# Designing a minibinder for a Caballeronia DUF1488 protein

The target is a DUF1488 family protein from an unclassified Caballeronia, possibly a single domain of it.

Target sequence: MELPINQPPLRLTKRGVEFSVMRNNQSIACVMKIEALQQFFWLEPSAADQRILRCFLDGRARIFAVAERKTPICSDNSILLTAKDFRRH

Starting minibinder: SREEEKRRYYRRAYALVRRAQQDDAAYDRAVRELRRVLREALRRGLVDADGRFSLSEPPEEDAPSNFRFAGSREEFRAELAQ

Predicted structure:
């Protein structure tokens, strides 16, 4: 399935769903753990790859908002999103 | 009818899932209301311990097949008991 043309491509890897966000004209690499999708985005256990990517895309607005809130704190090359990042405070 | 009642609860649950997925500011409220809907559906026997409504017609292609928050039946029921 093709990603939206105005967004960097999504990749599903052993680490999770890889995506990017922009900060100050810089692309920041991010990984969304599958466990977070399962706990907070209604991904069923043992879902096929296409279902996982669809689940991510359906939740993209919230996922990107959380990732963007982490970018000022993290100066590393990548941001890891876990279930902790989606828990209510 | 019971099938119509199941469809009403399913559609309500699905609408709440959609809101939670699409609006970060509304996420907590949508999930709280979803728990309330699912708790009532479970009490009425409309949804099973796997969070599935057992509809006679399949849901729309992009709709969830179940509404569990946790991976196990025990965790799901515990979530709804809170």
């Amino acid at each position: 399935m093709e990603l939206p043309i105005n967004q960097p491509p999504l990749r599903l890897t052993k680490r999770g769903v890889e995506f990017s966000v922009m900060r100050n004209n810089q692309s920041i690499a991010c990984v969304m753990k599958i466990e977070a999708l399962q706990q907070f985005f209604w991904l069923e256990p043992s879902a096929a790859d296409q279902r996982i990517l669809r689940c991510f895309l359906d939740g993209r607005a919230r996922i990107f908002a959380v990732a963007e809130r982490k970018t000022p704190i993290c100066s590393d090359n990548s941001i890891l999103l876990t279930a902790k990042d989606f828990r209510r405070h | 009818s019971r099938e119509e009642e199941k469809r009403r609860y399913y559609r309500r649950a699905y609408a709440l899932v959609r809101r939670a997925q699409q609006d970060d500011a509304a996420y907590d409220r949508a999930v709280r209301e979803l728990r309330r809907v699912l708790r009532e559906a479970l009490r009425r026997g409309l949804v099973d311990a796997d969070g599935r409504f057992s509809l006679s017609e399949p849901p729309e292609e992009d709709a969830p097949s179940n509404f569990r928050f946790a991976g196990s039946r025990e965790e799901f029921r515990a979530e709804l008991a809170q």

All structures and binding changes here are a computer model's predictions, not experimental observations.

## Where helices 1 and 2 meet the target

Q: What happens when the binder's helix 1 takes the substitution glutamine 21 to isoleucine?

A: Predicted affinity decreases sharply. Gln21 rests against target Trp42 and Asp58, whereas the variant cannot be placed reliably. Isoleucine branches near the backbone and has no hydrogen-bonding side chain, which may suit this partly polar spot poorly.

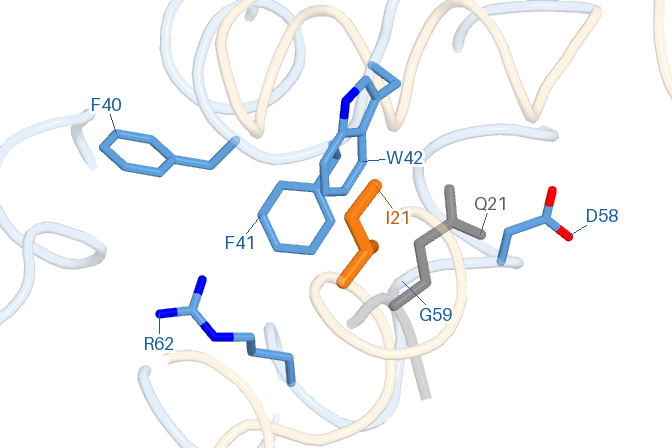
Glutamine 21 to isoleucine, overlaid on the earlier pose near target Trp42 and Asp58, with the old side chain gray, the new one orange and target residues blue. Here and below, any dashes link polar atoms that lie close in one sampled model; only those that persist from model to model count as bonds in the text.

Q: What about glutamine 21 to phenylalanine, together with aspartate 24 to glutamate in helix 2?

A: The predicted loss is large. Binder Asp24 forms salt bridges with target Arg62 and Arg69, but the variant's contacts are uncertain. Glutamate keeps the charge, while phenylalanine removes another polar group; their effects cannot be separated. The starting design remains the current lead.

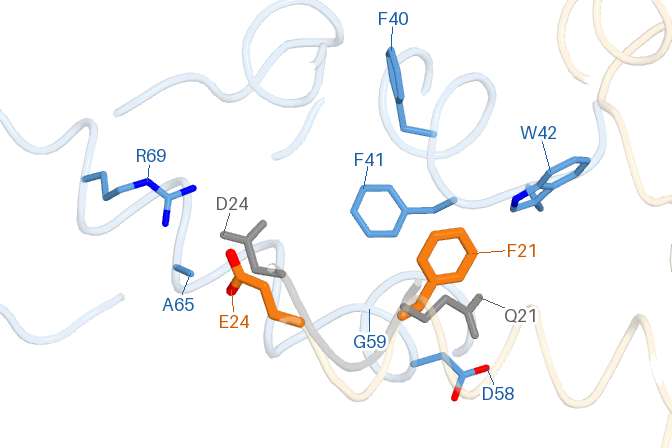
Glutamine 21 to phenylalanine and aspartate 24 to glutamate, with target Trp42, Asp58 and Arg69.

## Helix 2 and the loop

Q: How does the binder respond to aspartate 28 to glutamate in helix 2, with arginine 68 to histidine in the loop?

A: It is predicted to bind more tightly. Asp28 only grazes target Arg88, while the longer Glu28 lies against it, placing an acid by a positive side chain. Binder His68 settles on target Glu44, replacing the arginine's faint contacts with Trp42 and Pro45. Either substitution could be responsible, and both enter the current lead.

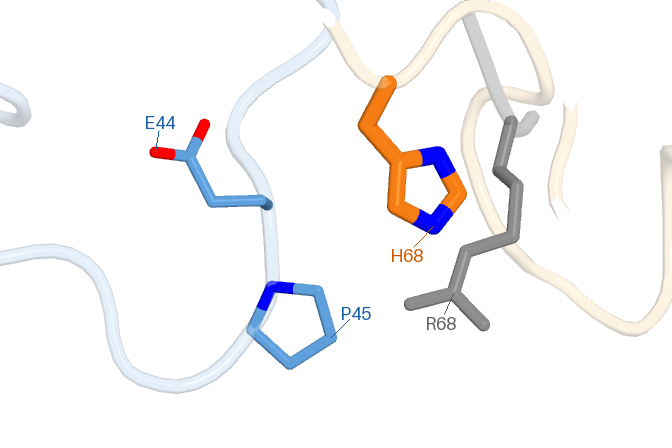
Arginine 68 to histidine by target Glu44 and Pro45, with the old binder overlaid on the new pose.

Q: What follows from two loop substitutions, glutamate 61 to proline and histidine 68 to arginine?

A: Predicted affinity falls steeply. Binder Glu61 has no lasting target contact and His68 touches target Glu44; the variant has no dependable placement. Proline restricts the backbone and might distort the loop, though this trial does not isolate it.

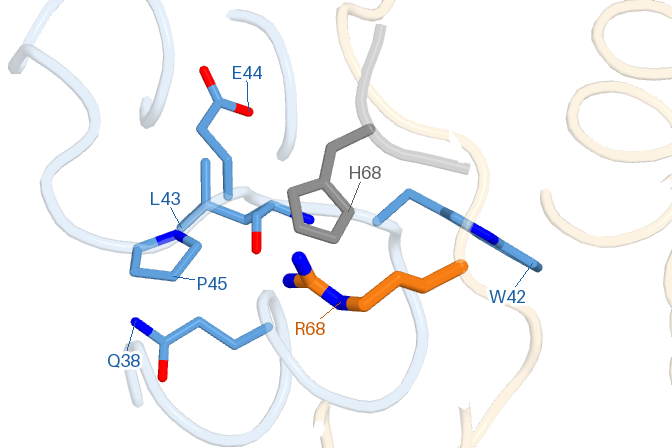
Histidine 68 to arginine, overlaid on the earlier pose near target Trp42, Glu44 and Pro45.

Q: What does aspartate 24 to glutamate do by itself?

A: It brings a large predicted loss. In the current lead, binder Asp24 pairs with target Arg62, Arg69 and Arg88, and with glutamate the model finds no convincing arrangement. In this setting, one extra carbon may misalign the charge among those arginines.

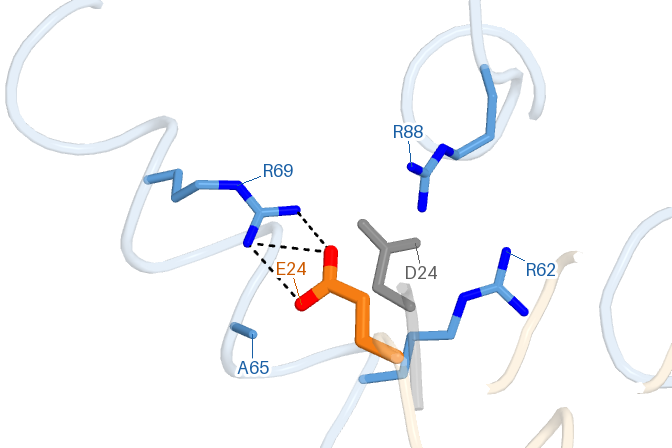
Aspartate 24 to glutamate among target Arg62, Arg69 and Arg88.

Q: How does histidine 68 to arginine fare alongside arginine 73 to serine, also in the loop?

A: Predicted affinity increases. Binder Arg68 trades the histidine's firmer contact with target Glu44 for light brushes along Trp42 to Pro45, and binder Tyr27 loses its contact with Trp42. Position 73 makes no persistent contact before or after, so the contacts do not explain the gain. Both substitutions carry forward, leaving a current lead that differs from the start only by Glu28 and Ser73.

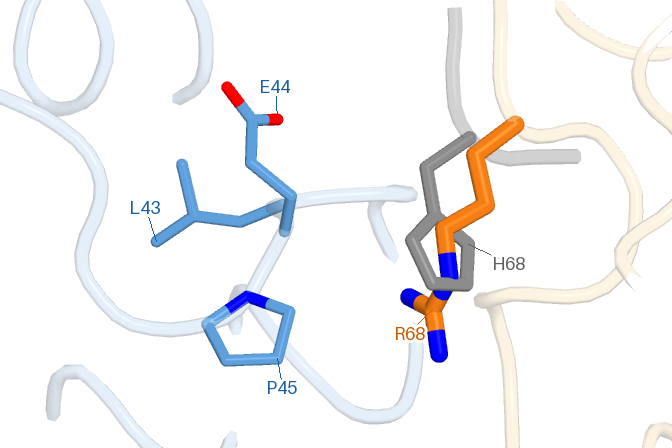
Histidine 68 to arginine beside target Leu43, Glu44 and Pro45.

## The helical face

Q: What is the effect of alanine 20 to leucine with glutamine 22 to lysine, both in helix 1?

A: The variant is predicted to bind far more weakly. Binder Ala20 sits against target Trp42, and Gln22 skims target Asp58, Ala61 and Arg62. The new interface is unresolved. Leucine might crowd the tryptophan, or lysine might be repelled by Arg62.

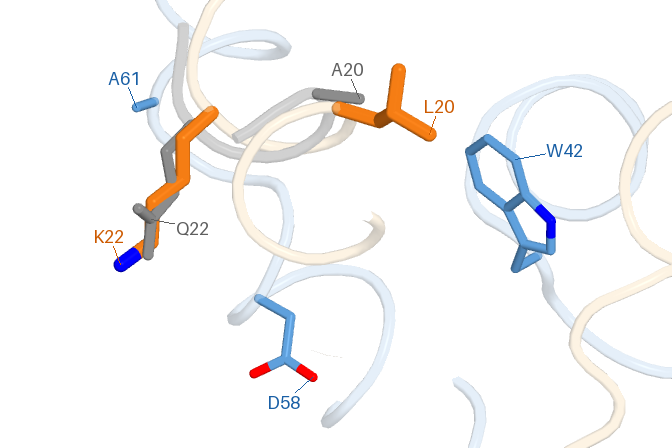
Alanine 20 to leucine and glutamine 22 to lysine, with target Trp42, Asp58 and Ala61.

Q: What comes of valine 17 to leucine in helix 1, plus asparagine 66 to threonine in the loop?

A: A large predicted loss results. Binder Val17 touches target Trp42, while Asn66 has no regular partner on the target. The variant cannot be positioned with confidence. Leucine is still hydrophobic but may be too long here; a change in loop shape is also possible.

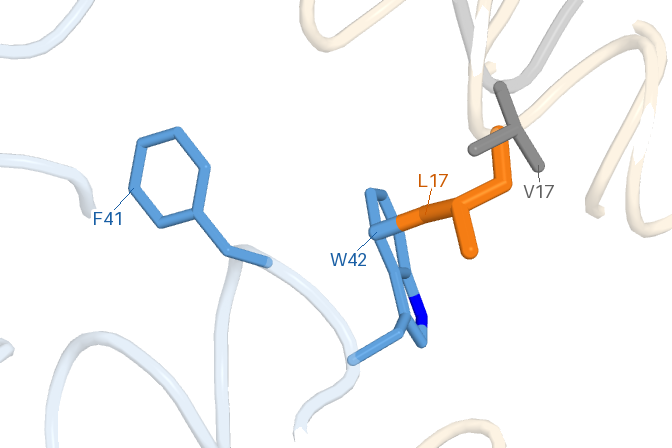
Valine 17 to leucine next to target Phe41 and Trp42.

Q: How does tyrosine 27 to leucine, in helix 2, affect binding?

A: Predicted affinity decreases greatly. Binder Tyr27 lies against target Phe40 and Arg62, but leucine reaches only Arg62. Binder Asp24 also loses its salt bridges to Arg62 and Arg69, although Gln21 gains a hydrogen bond to the backbone of target Phe41. The broad aromatic ring probably both fills space and helps hold the neighboring charges in position.

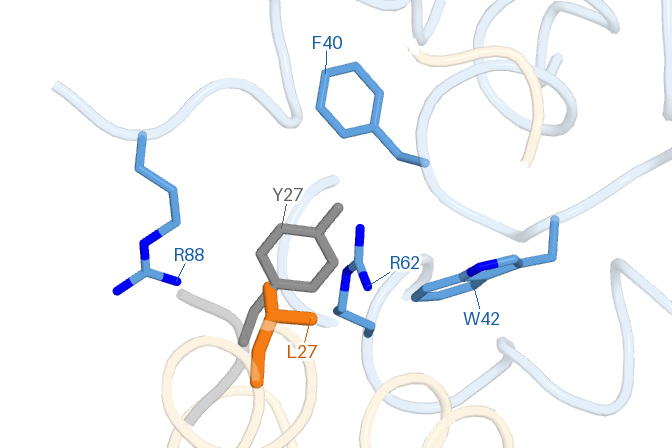
Tyrosine 27 to leucine among target Phe40, Trp42, Arg62 and Arg88.

Q: What about alanine 20 to glutamate with glutamine 21 to leucine?

A: Binding is predicted to be much weaker. Both original residues touch target Trp42, and the variant has no trustworthy fit. Glutamate brings bulk and charge to the ring, while leucine is the third nonpolar replacement for binder Gln21 to appear in a predicted loss. Either could contribute.

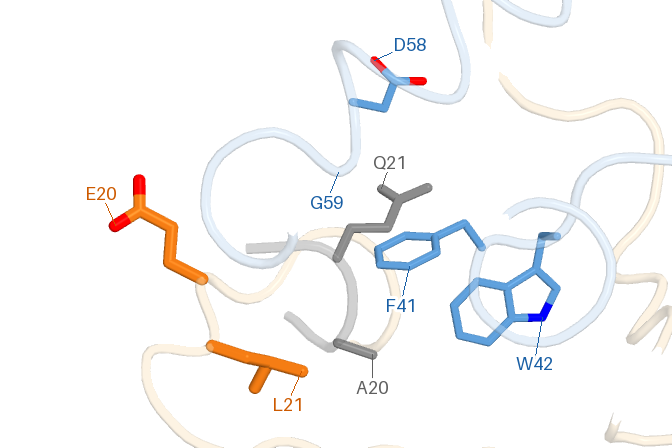
Glutamine 21 to leucine and alanine 20 to glutamate, overlaid on the earlier pose near target Phe41, Trp42 and Asp58.

Q: What does aspartate 24 to glutamate do in the current lead, which has Arg68 and Ser73?

A: It gives a predicted gain and is carried forward. Binder Glu24 stays against target Arg62 but keeps a salt bridge only with Arg69. The backbone of binder Ala20 now hydrogen-bonds to Arg62. Binder Gln21 leaves target Asp58 to lie against Phe41 and hydrogen-bond to its backbone.

The longer acid may allow this rearrangement. Yet the same substitution brought a large predicted loss with binder His68 and Arg73, so its value appears to depend on the rest of the design.

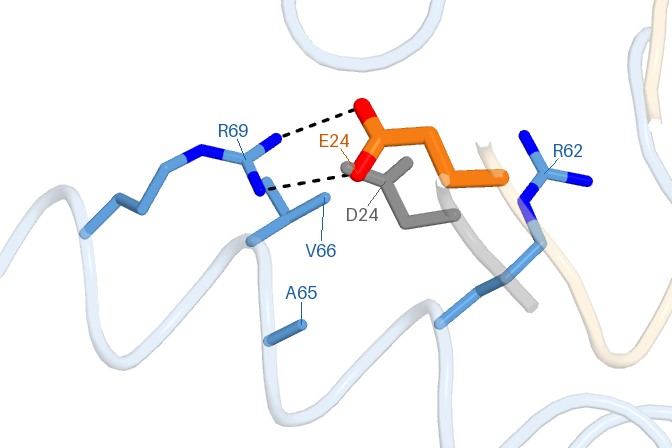
Aspartate 24 to glutamate near target Arg62, Ala65 and Arg69.

Q: What happens with alanine 30 to arginine in helix 2?

A: Predicted affinity decreases. Neither side chain holds a contact with the target, but the hydrogen bond from binder Ala20 to target Arg62 disappears. The effect is presumably indirect, perhaps a shift in how the binder's helices sit.

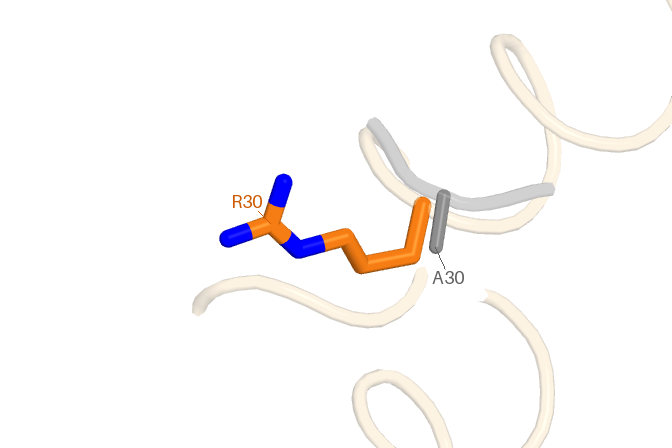
Alanine 30 to arginine, with no target residue close enough to be drawn.

## The loop and its helical neighbors

Q: How does the binder fare with tyrosine 27 to threonine and arginine 68 to glycine?

A: It is predicted to bind much more weakly. Binder Tyr27 spans target Phe40, Trp42 and Arg62 in the current lead, and Arg68 rests on target Pro45. The variant's placement is unclear. Losing the ring fits the earlier leucine result, though glycine may also loosen the loop.

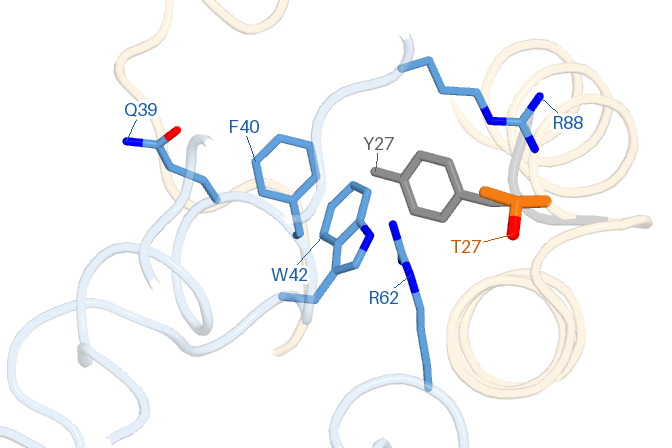
Tyrosine 27 to threonine near target Phe40, Trp42 and Arg62.

Q: What follows from glutamate 24 to leucine, with phenylalanine 69 to methionine in the loop?

A: Predicted affinity drops heavily, and no reliable complex emerges. Leucine cannot reproduce the salt bridge from binder Glu24 to target Arg69. Binder Phe69 hydrogen-bonds to target Trp42 through its backbone, which methionine shares, so any harm there might come through loop shape.

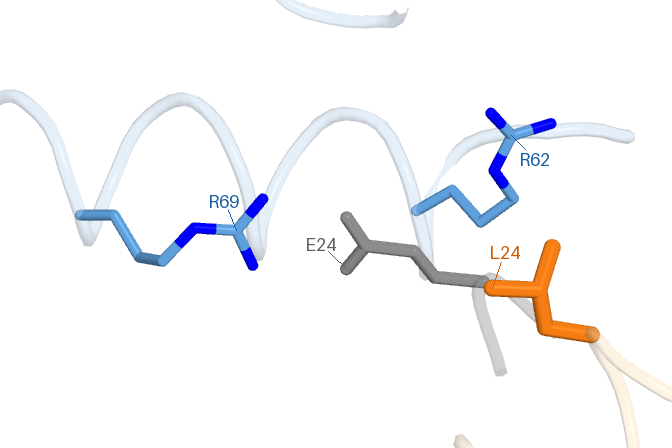
Glutamate 24 to leucine, overlaid on the earlier pose by target Arg62 and Arg69.

Q: What do aspartate 62 to serine and arginine 68 to lysine do in the loop?

A: They produce a predicted loss. Binder Asp62 is only loosely in touch with target Arg54, and Ser62 grazes target Arg51, Arg54 and Asp58. Binder Lys68 makes a backbone hydrogen bond to target Trp42 in place of the arginine's contact with Pro45. Losing that contact, or an acid near target arginines, may outweigh the new bond.

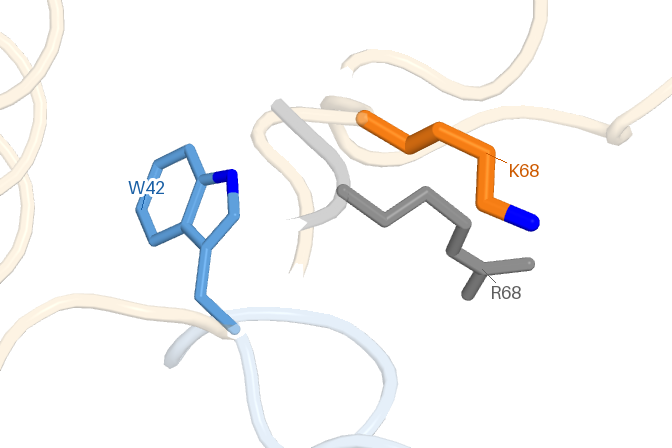
Arginine 68 to lysine by target Trp42, with the old binder overlaid on the new pose.

Q: What about glutamate 28 to aspartate, with phenylalanine 67 to serine in the loop?

A: The predicted loss is severe. Binder Glu28 contacts target Arg88 and Phe67 contacts target Trp42, while the variant's binding position is in doubt. Serine removes a large hydrophobic surface, and aspartate shortens the reach toward Arg88. Their shares are unknown.

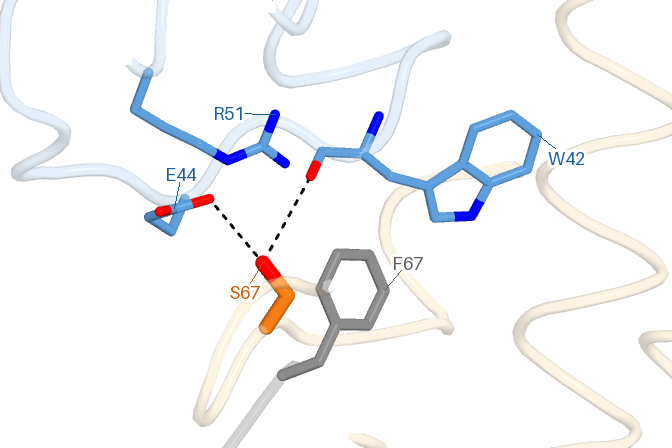
Phenylalanine 67 to serine, with target Trp42, Glu44 and Arg51.

Q: What is the result of glutamate 24 to arginine with phenylalanine 67 to isoleucine?

A: Predicted affinity decreases sharply, and the model settles on no clear interface. A positive charge at binder position 24 would likely repel target Arg62 and Arg69. Isoleucine also offers target Trp42 less surface than a flat ring does.

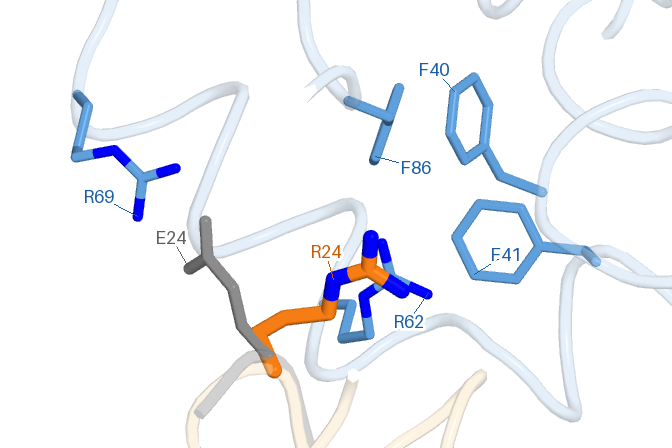
Glutamate 24 to arginine, overlaid on the earlier pose near target Arg62 and Arg69.

Q: How do glutamate 24 to tyrosine and phenylalanine 67 to leucine compare with the current lead?

A: The variant is predicted to bind far more weakly. Binder Tyr24 still touches target Arg62 and Leu67 still touches Trp42, but the salt bridge to Arg69 is gone. So are the contacts from binder Ala20 to target Arg62, Gln21's packing with Phe41, and Tyr27's with Phe40. New contacts from binder Gln21 to target Asp58 and binder Ser72 to target Gln39 evidently do not compensate. The missing acid is a plausible cause, though the lost phenylalanine may matter too.

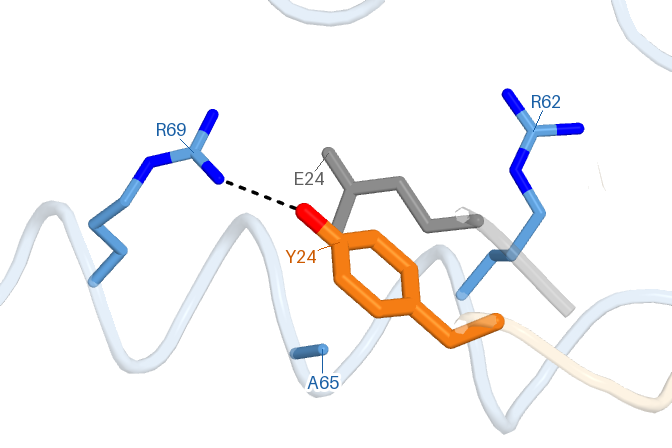
Glutamate 24 to tyrosine beside target Arg62, Ala65 and Arg69.

## What this target wants

The best design overall carries aspartate 24 to glutamate, aspartate 28 to glutamate and arginine 73 to serine. Its interface is modelled with confidence, and it is predicted to bind far more tightly than the start.

Final sequence: SREEEKRRYYRRAYALVRRAQQDEAAYERAVRELRRVLREALRRGLVDADGRFSLSEPPEEDAPSNFRFAGSSEEFRAELAQ

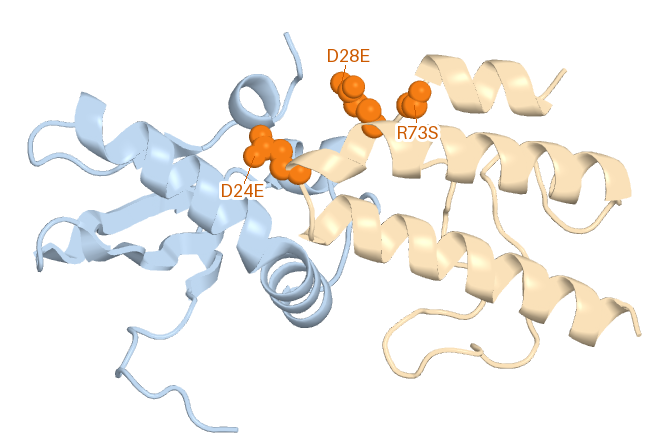
The whole final complex, with the target pale blue, the binder pale orange and side chains that differ from the start as orange spheres.

The predictions favor a close, largely hydrophobic surround for target Trp42, supplied by binder Val17, Ala20, Tyr27, Val31, Leu34 and Phe67. They favor aromatic rings at 27 and 67 and compact side chains at 17 and 20, although among these only Tyr27 is tested alone.

Polar contacts complete the fit. Binder Gln21 hydrogen-bonds to the backbone of target Phe41, and Ser72 to that of Gln38. The backbones of binder Ala20 and Phe69 bond to target Arg62 and Trp42, respectively, while binder Arg68 rests on target Pro45.

Facing the target's arginines, the predictions favor acids: binder Glu24 by Arg62 and Arg69, and Glu28 by Arg88. The preferred length at 24 depends on the surrounding design.

They disfavor nonpolar replacements for binder Gln21, a smaller side chain at 27 and arginine at 30. Every variant that removes the acid at 24, enlarges 17 or 20, or replaces Phe67 also has lower predicted affinity, though always in company with a second substitution.